# Substitutions in a nanobody against a CSD domain-containing protein

The target is a CSD domain-containing protein from an Acidobacteriota bacterium.

Target sequence: MKDSGFVKALKDMNLRYPEGKITNFFPEKGYGFITNQKGEKIFFFLPEVDTMGCRIEDIRKGMRVGYDVSLTAKGRRISRMKILSEH

Starting nanobody, numbered sequentially rather than by an antibody scheme: QVQLVESGGGLVQAGGSLRLSCAASGFSISGSDARWYRQAPGKEREWVAAILGSEGFTYYADSVKGRFTISRDNAKNTVYLQMNSLKPEDTAVYYCNVKDYSNRYYSASYWGQGTQVTVSA

Structure prediction before any mutation:
Amino acid sequence: MKDSGFVKALKDMNLRYPEGKITNFFPEKGYGFITNQKGEKIFFFLPEVDTMGCRIEDIRKGMRVGYDVSLTAKGRRISRMKILSEH
Amino acid sequence: QVQLVESGGGLVQAGGSLRLSCAASGFSISGSDARWYRQAPGKEREWVAAILGSEGFTYYADSVKGRFTISRDNAKNTVYLQMNSLKPEDTAVYYCNVKDYSNRYYSASYWGQGTQVTVSA
Repeated sequence: MKDSGFVKALKDMNLRYPEGKITNFFPEKGYGFITNQKGEKIFFFLPEVDTMGCRIEDIRKGMRVGYDVSLTAKGRRISRMKILSEH
Repeated sequence: QVQLVESGGGLVQAGGSLRLSCAASGFSISGSDARWYRQAPGKEREWVAAILGSEGFTYYADSVKGRFTISRDNAKNTVYLQMNSLKPEDTAVYYCNVKDYSNRYYSASYWGQGTQVTVSA
């Protein structure tokens, strides 16, 4: 069974994503927070996240990201992120 | 042809152990992200464990920490899930998922067909 993220990512390039910055990141623990323009912190946990256009090992605190959230039983959590810049 | 094949499932008594394998062909698992999920009857699929990136950091759902170990053998192109101290609650079909980052603009995600694990009381 195959899930082709390439076609989906191309279609999603025309969608507006909310933007934020990775403000806390603990790579050995695999979690961090994205702070959006309203100052809200949104939890992410790398096993749950589809990172578009980068390897997980390249993710760093301070990167600006476009992101998508899912509403889960535990609340809003990041489901997808696209790296926009390192700073 | 890209393929993931899970194996190693079966029936086991509570307290027992099983080792699941996820053998990949058609691409290299080196530097890819590998995850195990499980789905019990009537429940949504849930994440169990992950081994991410070339550094191979590992992560576990709270329900399996200390009992399950994910590992990766790049030479055999295979991901493993060692399951110890099994409980009836671990009964599920287990699925391997591997995300390939070879294209800079997208990721490709592959799933196996699943392997049944049944833990009797």

All structures and binding effects here are computed, not measured.

## Design 1: Y59N and K99L

With Y59N and K99L, the binder is predicted to bind far less avidly. In the starting design, our baseline, binder Y59 hydrogen-bonds to the backbone of target P27 and rests against K29, G30, F45 and P47. Binder K99 forms a salt bridge with target D50. The variant has no reliable pose, but losing the ring, the charge or both could explain the drop.

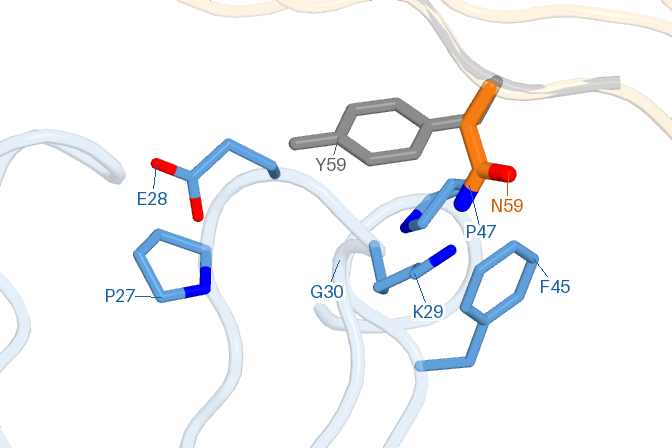
Y59N overlaid on the earlier pose, with the old side chain gray, the new one orange and target P27, E28, K29, G30, F45 and P47 blue. Only one of the repeated predictions is pictured each time, with dashes for its possible hydrogen bonds; a bond that most other predictions lack is treated as absent in the text.

## Design 2: G31S, R35F and Y106M

The G31S, R35F and Y106M variant is modelled as a severely impaired binder, with no dependable pose. Binder R35 hydrogen-bonds to the backbone of target L46 and P47, which a phenylalanine side chain cannot do. That is a plausible cause, although binder G31 and Y106 also contact the target, at R55 and F6 respectively.

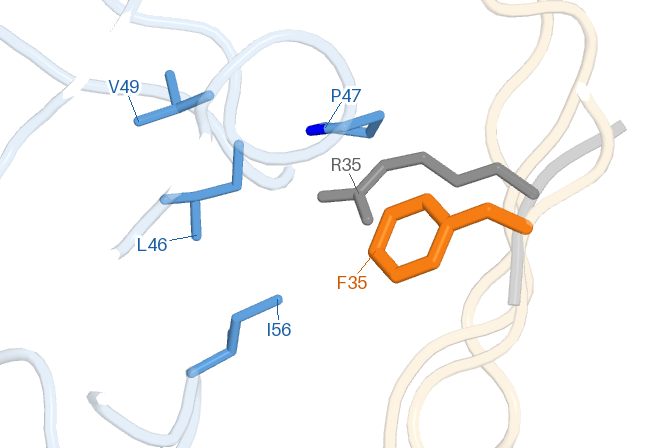
R35F beside target L46, P47, V49 and I56.

## Design 3: F57G and S109V

After F57G and S109V, a large loss in affinity is expected. In the baseline, binder F57 lies against target E28, while binder S109 only grazes target D3. Glycine removes the ring and may loosen CDR2, but the variant's placement is too uncertain to confirm this.

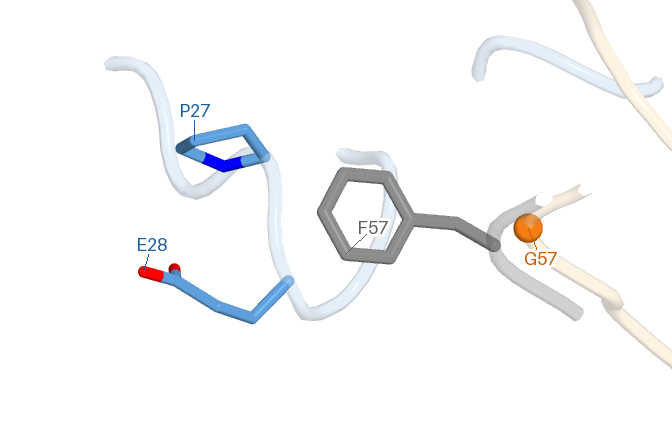
F57G beside target P27 and E28.

## Design 4: L52Y and Y110N

L52Y and Y110N send predicted binding sharply downward, leaving the pose unresolved. Binder L52 sits against target L46, P47 and I56, whereas binder Y110 makes no lasting contact. This nonpolar patch may accommodate a tyrosine hydroxyl poorly, though an indirect effect of Y110N remains possible.

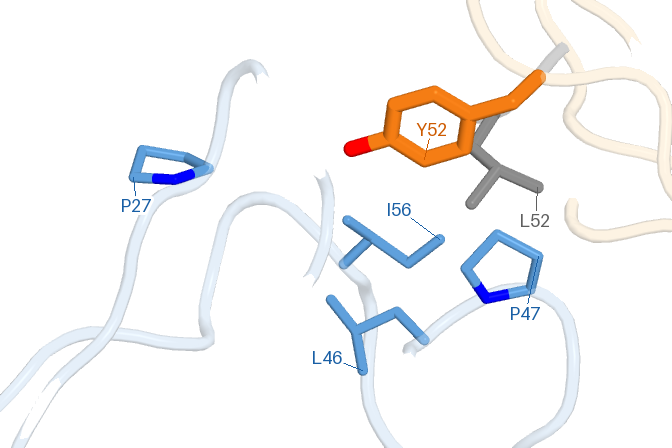
L52Y with target P27, L46, P47 and I56.

## Design 5: D33I and S109A

The computed effect of D33I and S109A is a large reduction in binding. Binder D33 and S109 only brush target I56 and D3, respectively, and the variant cannot be placed reliably. These contacts do not explain the loss.

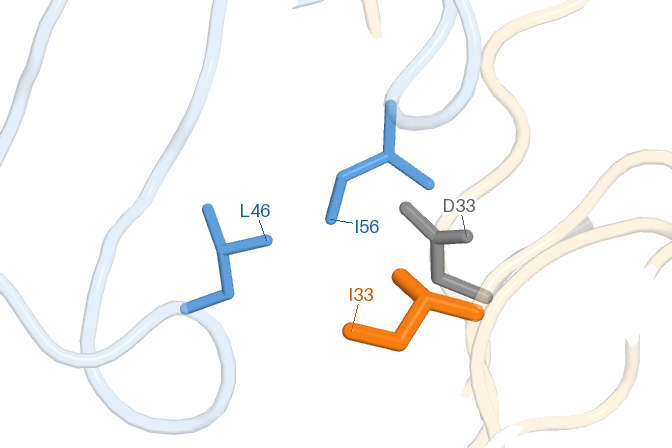
D33I near target L46 and I56.

## Design 6: Y106Q and S109T

With Y106Q and S109T, the binder is predicted to bind much as before, so the baseline stays. Binder Y106 had leaned on target F6, and neither new residue keeps a steady contact. That aromatic pairing therefore seems dispensable.

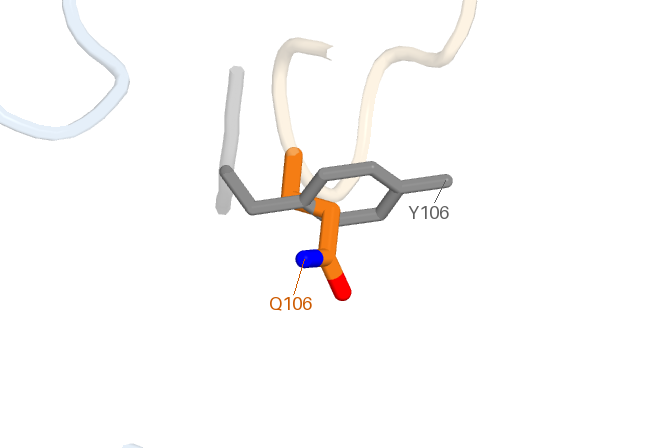
Y106Q, with the old binder overlaid on the new pose and no target residue close enough to draw.

## Design 7: A50S and S109A

For A50S and S109A, the modelled verdict is a greatly impaired binder with an uncertain pose. Binder A50 presses against target P47, and serine would put a hydroxyl into this nonpolar contact. However, S109A has now appeared in two large losses, so A50S cannot take the blame alone.

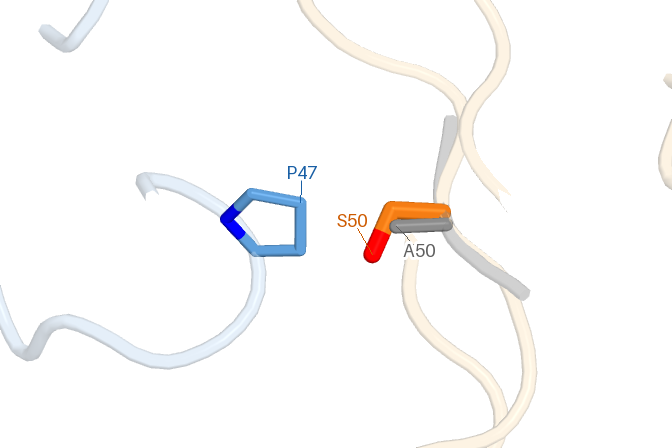
A50S beside target P47.

## Design 8: A50S and Y101G

After A50S and Y101G, the binder is expected to lose affinity relative to the baseline. Besides altering the contact with target P47, this design removes the binder ring that covers target C54 and R55. Either change could matter, and no trustworthy pose emerges.

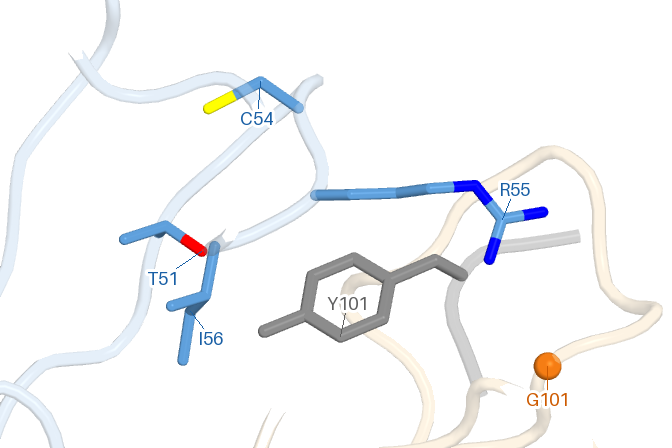
Y101G overlaid on the earlier pose, with target T51, C54, R55 and I56.

## Design 9: F57L and S109N

F57L and S109N leave predicted binding about level and are not kept. Binder L57 gives up the packing against target E28 and just grazes P27, while binder N109 brushes target D50. Binder R35 also stops packing against target P47. Leucine may retain enough bulk at position 57 where glycine does not.

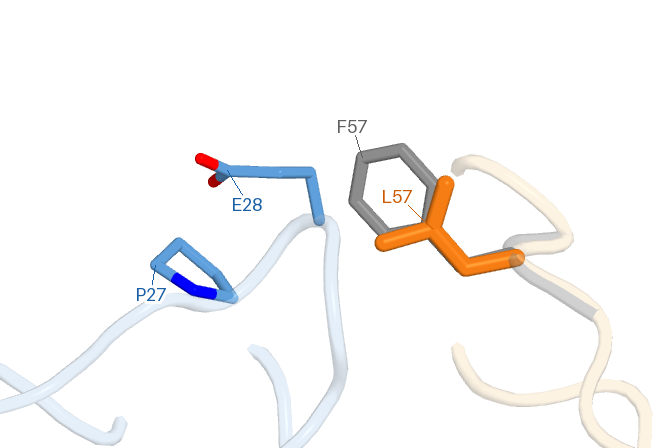
F57L beside target P27 and E28.

## Design 10: L52F and Y101F

The computed effect of L52F and Y101F is an improvement in binding, and both enter the baseline. Binder F52 rests on target L46 and P47, though here it lacks leucine's contact with I56. Binder F101 keeps target C54 and R55 and adds G53.

Both sites appear to accept a ring without a hydroxyl, which fits the earlier loss with L52Y. Because the substitutions arrive together, neither earns the credit alone.

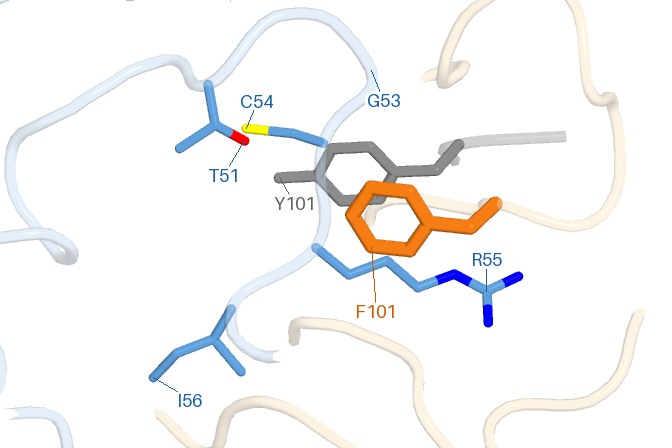
Y101F with target T51, G53, C54, R55 and I56.

## Design 11: E55R, N103G and Y106S

With E55R, N103G and Y106S, the binder is expected to bind about as avidly as the baseline, which stands. Binder R55 only skims target E57, and binder G103 and S106 make no stable contact. Elsewhere, binder D33 and K99 gain hydrogen bonds to the target backbone, while binder F101 loses target G53. Extra contacts do not always raise predicted affinity.

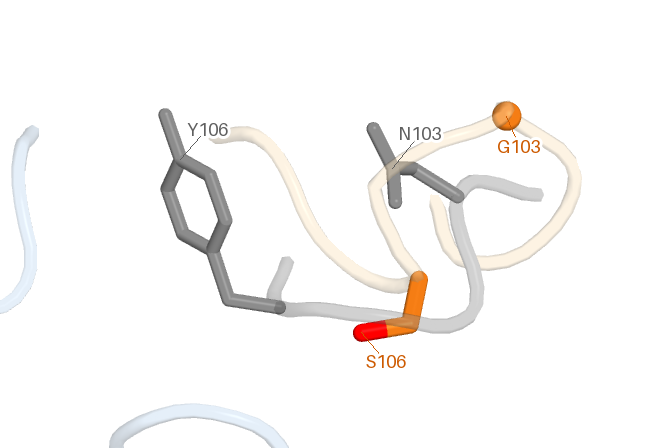
Y106S and N103G, with the old binder overlaid on the new pose and no target residue within drawing range.

## Design 12: S102L and S107A

The S102L and S107A variant is modelled as an improved binder and becomes the baseline. Binder position 102 has no persistent contact before or after. Binder A107 brushes target M52 as well as G53, which serine already grazed. Such small differences leave the gain unexplained, although the shape of CDR3 could play a part.

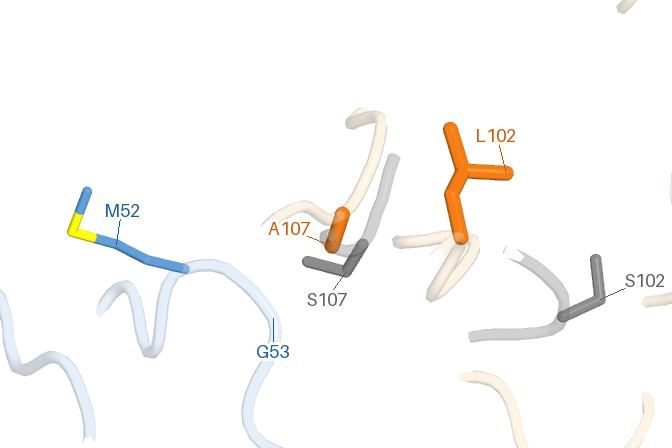
S107A and S102L with target M52 and G53.

## Design 13: Y59H and F101Y

After Y59H and F101Y, the binder shows a large predicted loss in affinity. Binder H59 still meets target K29 and P47, but loses G30 and the hydrogen bond to the P27 backbone. Nearby, binder S54 loses a hydrogen bond to target E57, and binder F57 parts from target I56. Binder Y101 keeps phenylalanine's contacts, so suspicion falls mainly on position 59, without proof.

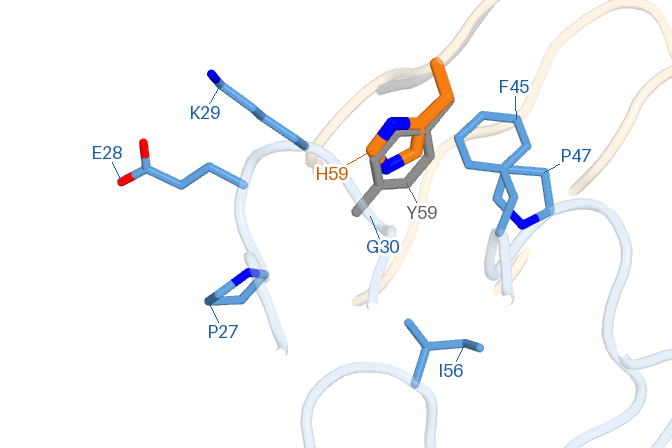
Y59H with target P27, E28, K29, G30, F45, P47 and I56.

## Design 14: F57L, Y59F and F101T

F57L, Y59F and F101T move computed binding downward, and the pose shifts. Binder F59 preserves ring packing but lacks the hydroxyl that bonds to target P27. Binder L57 only skims target P27 and E28, where phenylalanine lay against both and I56. Binder T101 retains only target R55. Thinner packing and the missing bond probably outweigh new contacts from binder D33 and W47.

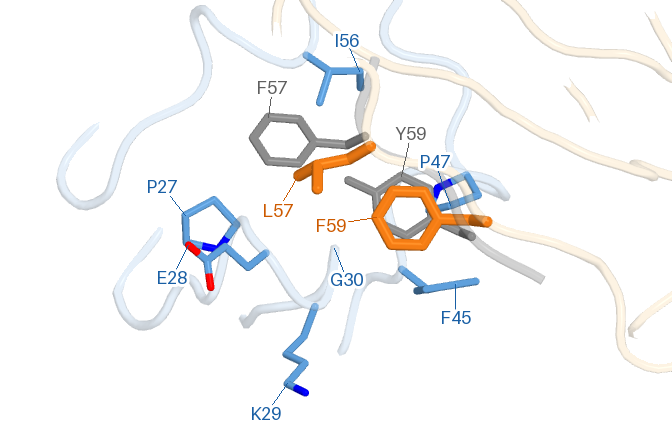
Y59F and F57L with target P27, E28, K29, G30, F45, P47 and I56.

## Design 15: A34S, E55R and F57Y

The predicted effect of A34S, E55R and F57Y is an improvement in binding, and all three are carried forward. Binder R55 forms a salt bridge with target E28, where glutamate had no steady partner. Binder Y57 keeps the packing against target P27, E28 and I56, and binder position 34 still makes no lasting contact. Elsewhere, binder R104 gains target E86, while binder S54 loses a hydrogen bond to target E57.

Charge complementarity is an attractive explanation. Yet E55R also appears in design 11 without this bridge or a gain, so any benefit seems to depend on its surroundings.

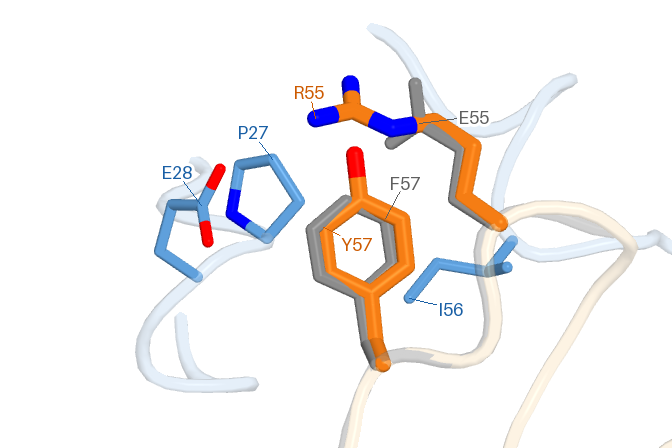
F57Y and E55R with target P27, E28 and I56.

## Design 16: R35W and F52D

With R35W and F52D, the binder is expected to bind far less avidly, and the baseline is retained. Binder R35 hydrogen-bonds to the backbone of target L46, P47 and V49, a network that tryptophan is unlikely to reproduce. F52D replaces a ring with a charge beside nonpolar target L46, P47 and I56. Both explanations are inferences, since the variant has no reliable pose.

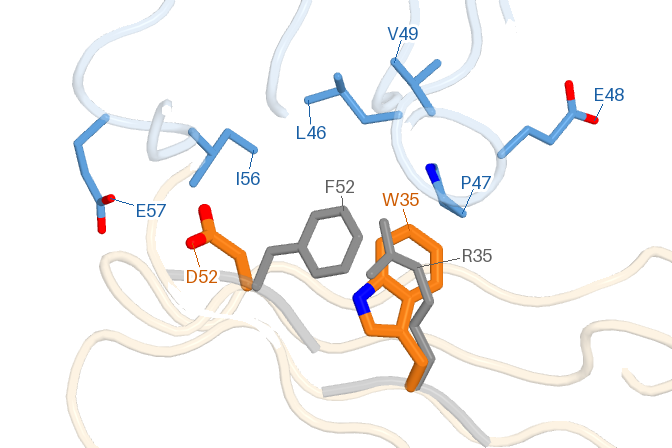
R35W and F52D overlaid on the earlier pose, with target L46, P47, E48, V49, I56 and E57.

## The resulting nanobody

Design 15 is the best overall, carrying A34S, L52F, E55R, F57Y, Y101F, S102L and S107A. It is predicted to bind far better than the starting nanobody, with moderate confidence in the modelled interface.

Final sequence: QVQLVESGGGLVQAGGSLRLSCAASGFSISGSDSRWYRQAPGKEREWVAAIFGSRGYTYYADSVKGRFTISRDNAKNTVYLQMNSLKPEDTAVYYCNVKDFLNRYYAASYWGQGTQVTVSA

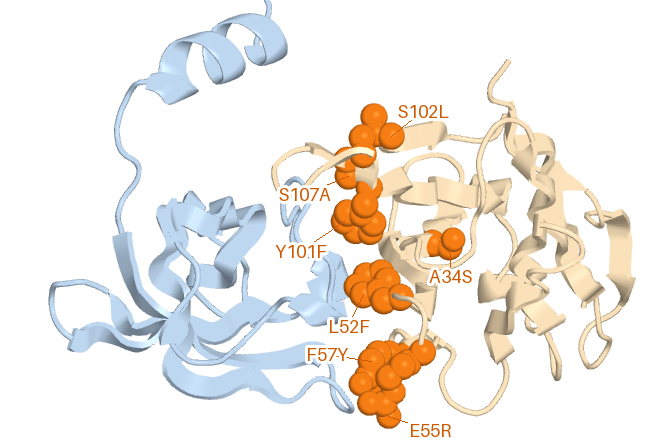
The final complex, with the target pale blue, the binder pale orange and side chains that differ from the start as orange spheres.

## What this target wants from a binder

The predictions favor a largely nonpolar enclosure around target P47 and the neighboring F45, L46 and I56, built from binder W47, a small A50, F52 and Y59. They also favor hydrogen bonds to the target backbone from arginine at binder position 35 and the tyrosine hydroxyl at 59.

Around this center, the favored binder has an aromatic ring at 57 against target P27, E28 and I56, and phenylalanine at 101 over target G53, C54 and R55. The backbone of binder S54 bonds to target E57, while binder R55 and R104 pair with the acidic target residues E28 and E86. Binder L102 and A107 are favored together for unclear reasons, and position 106 appears tolerant.

Designs fare worse in the predictions when they replace binder R35 or Y59, put a polar group at 50 or 52, cut 57 down to glycine, or remove the ring at 101. Each of these substitutions comes with others, so they are cautions rather than isolated effects.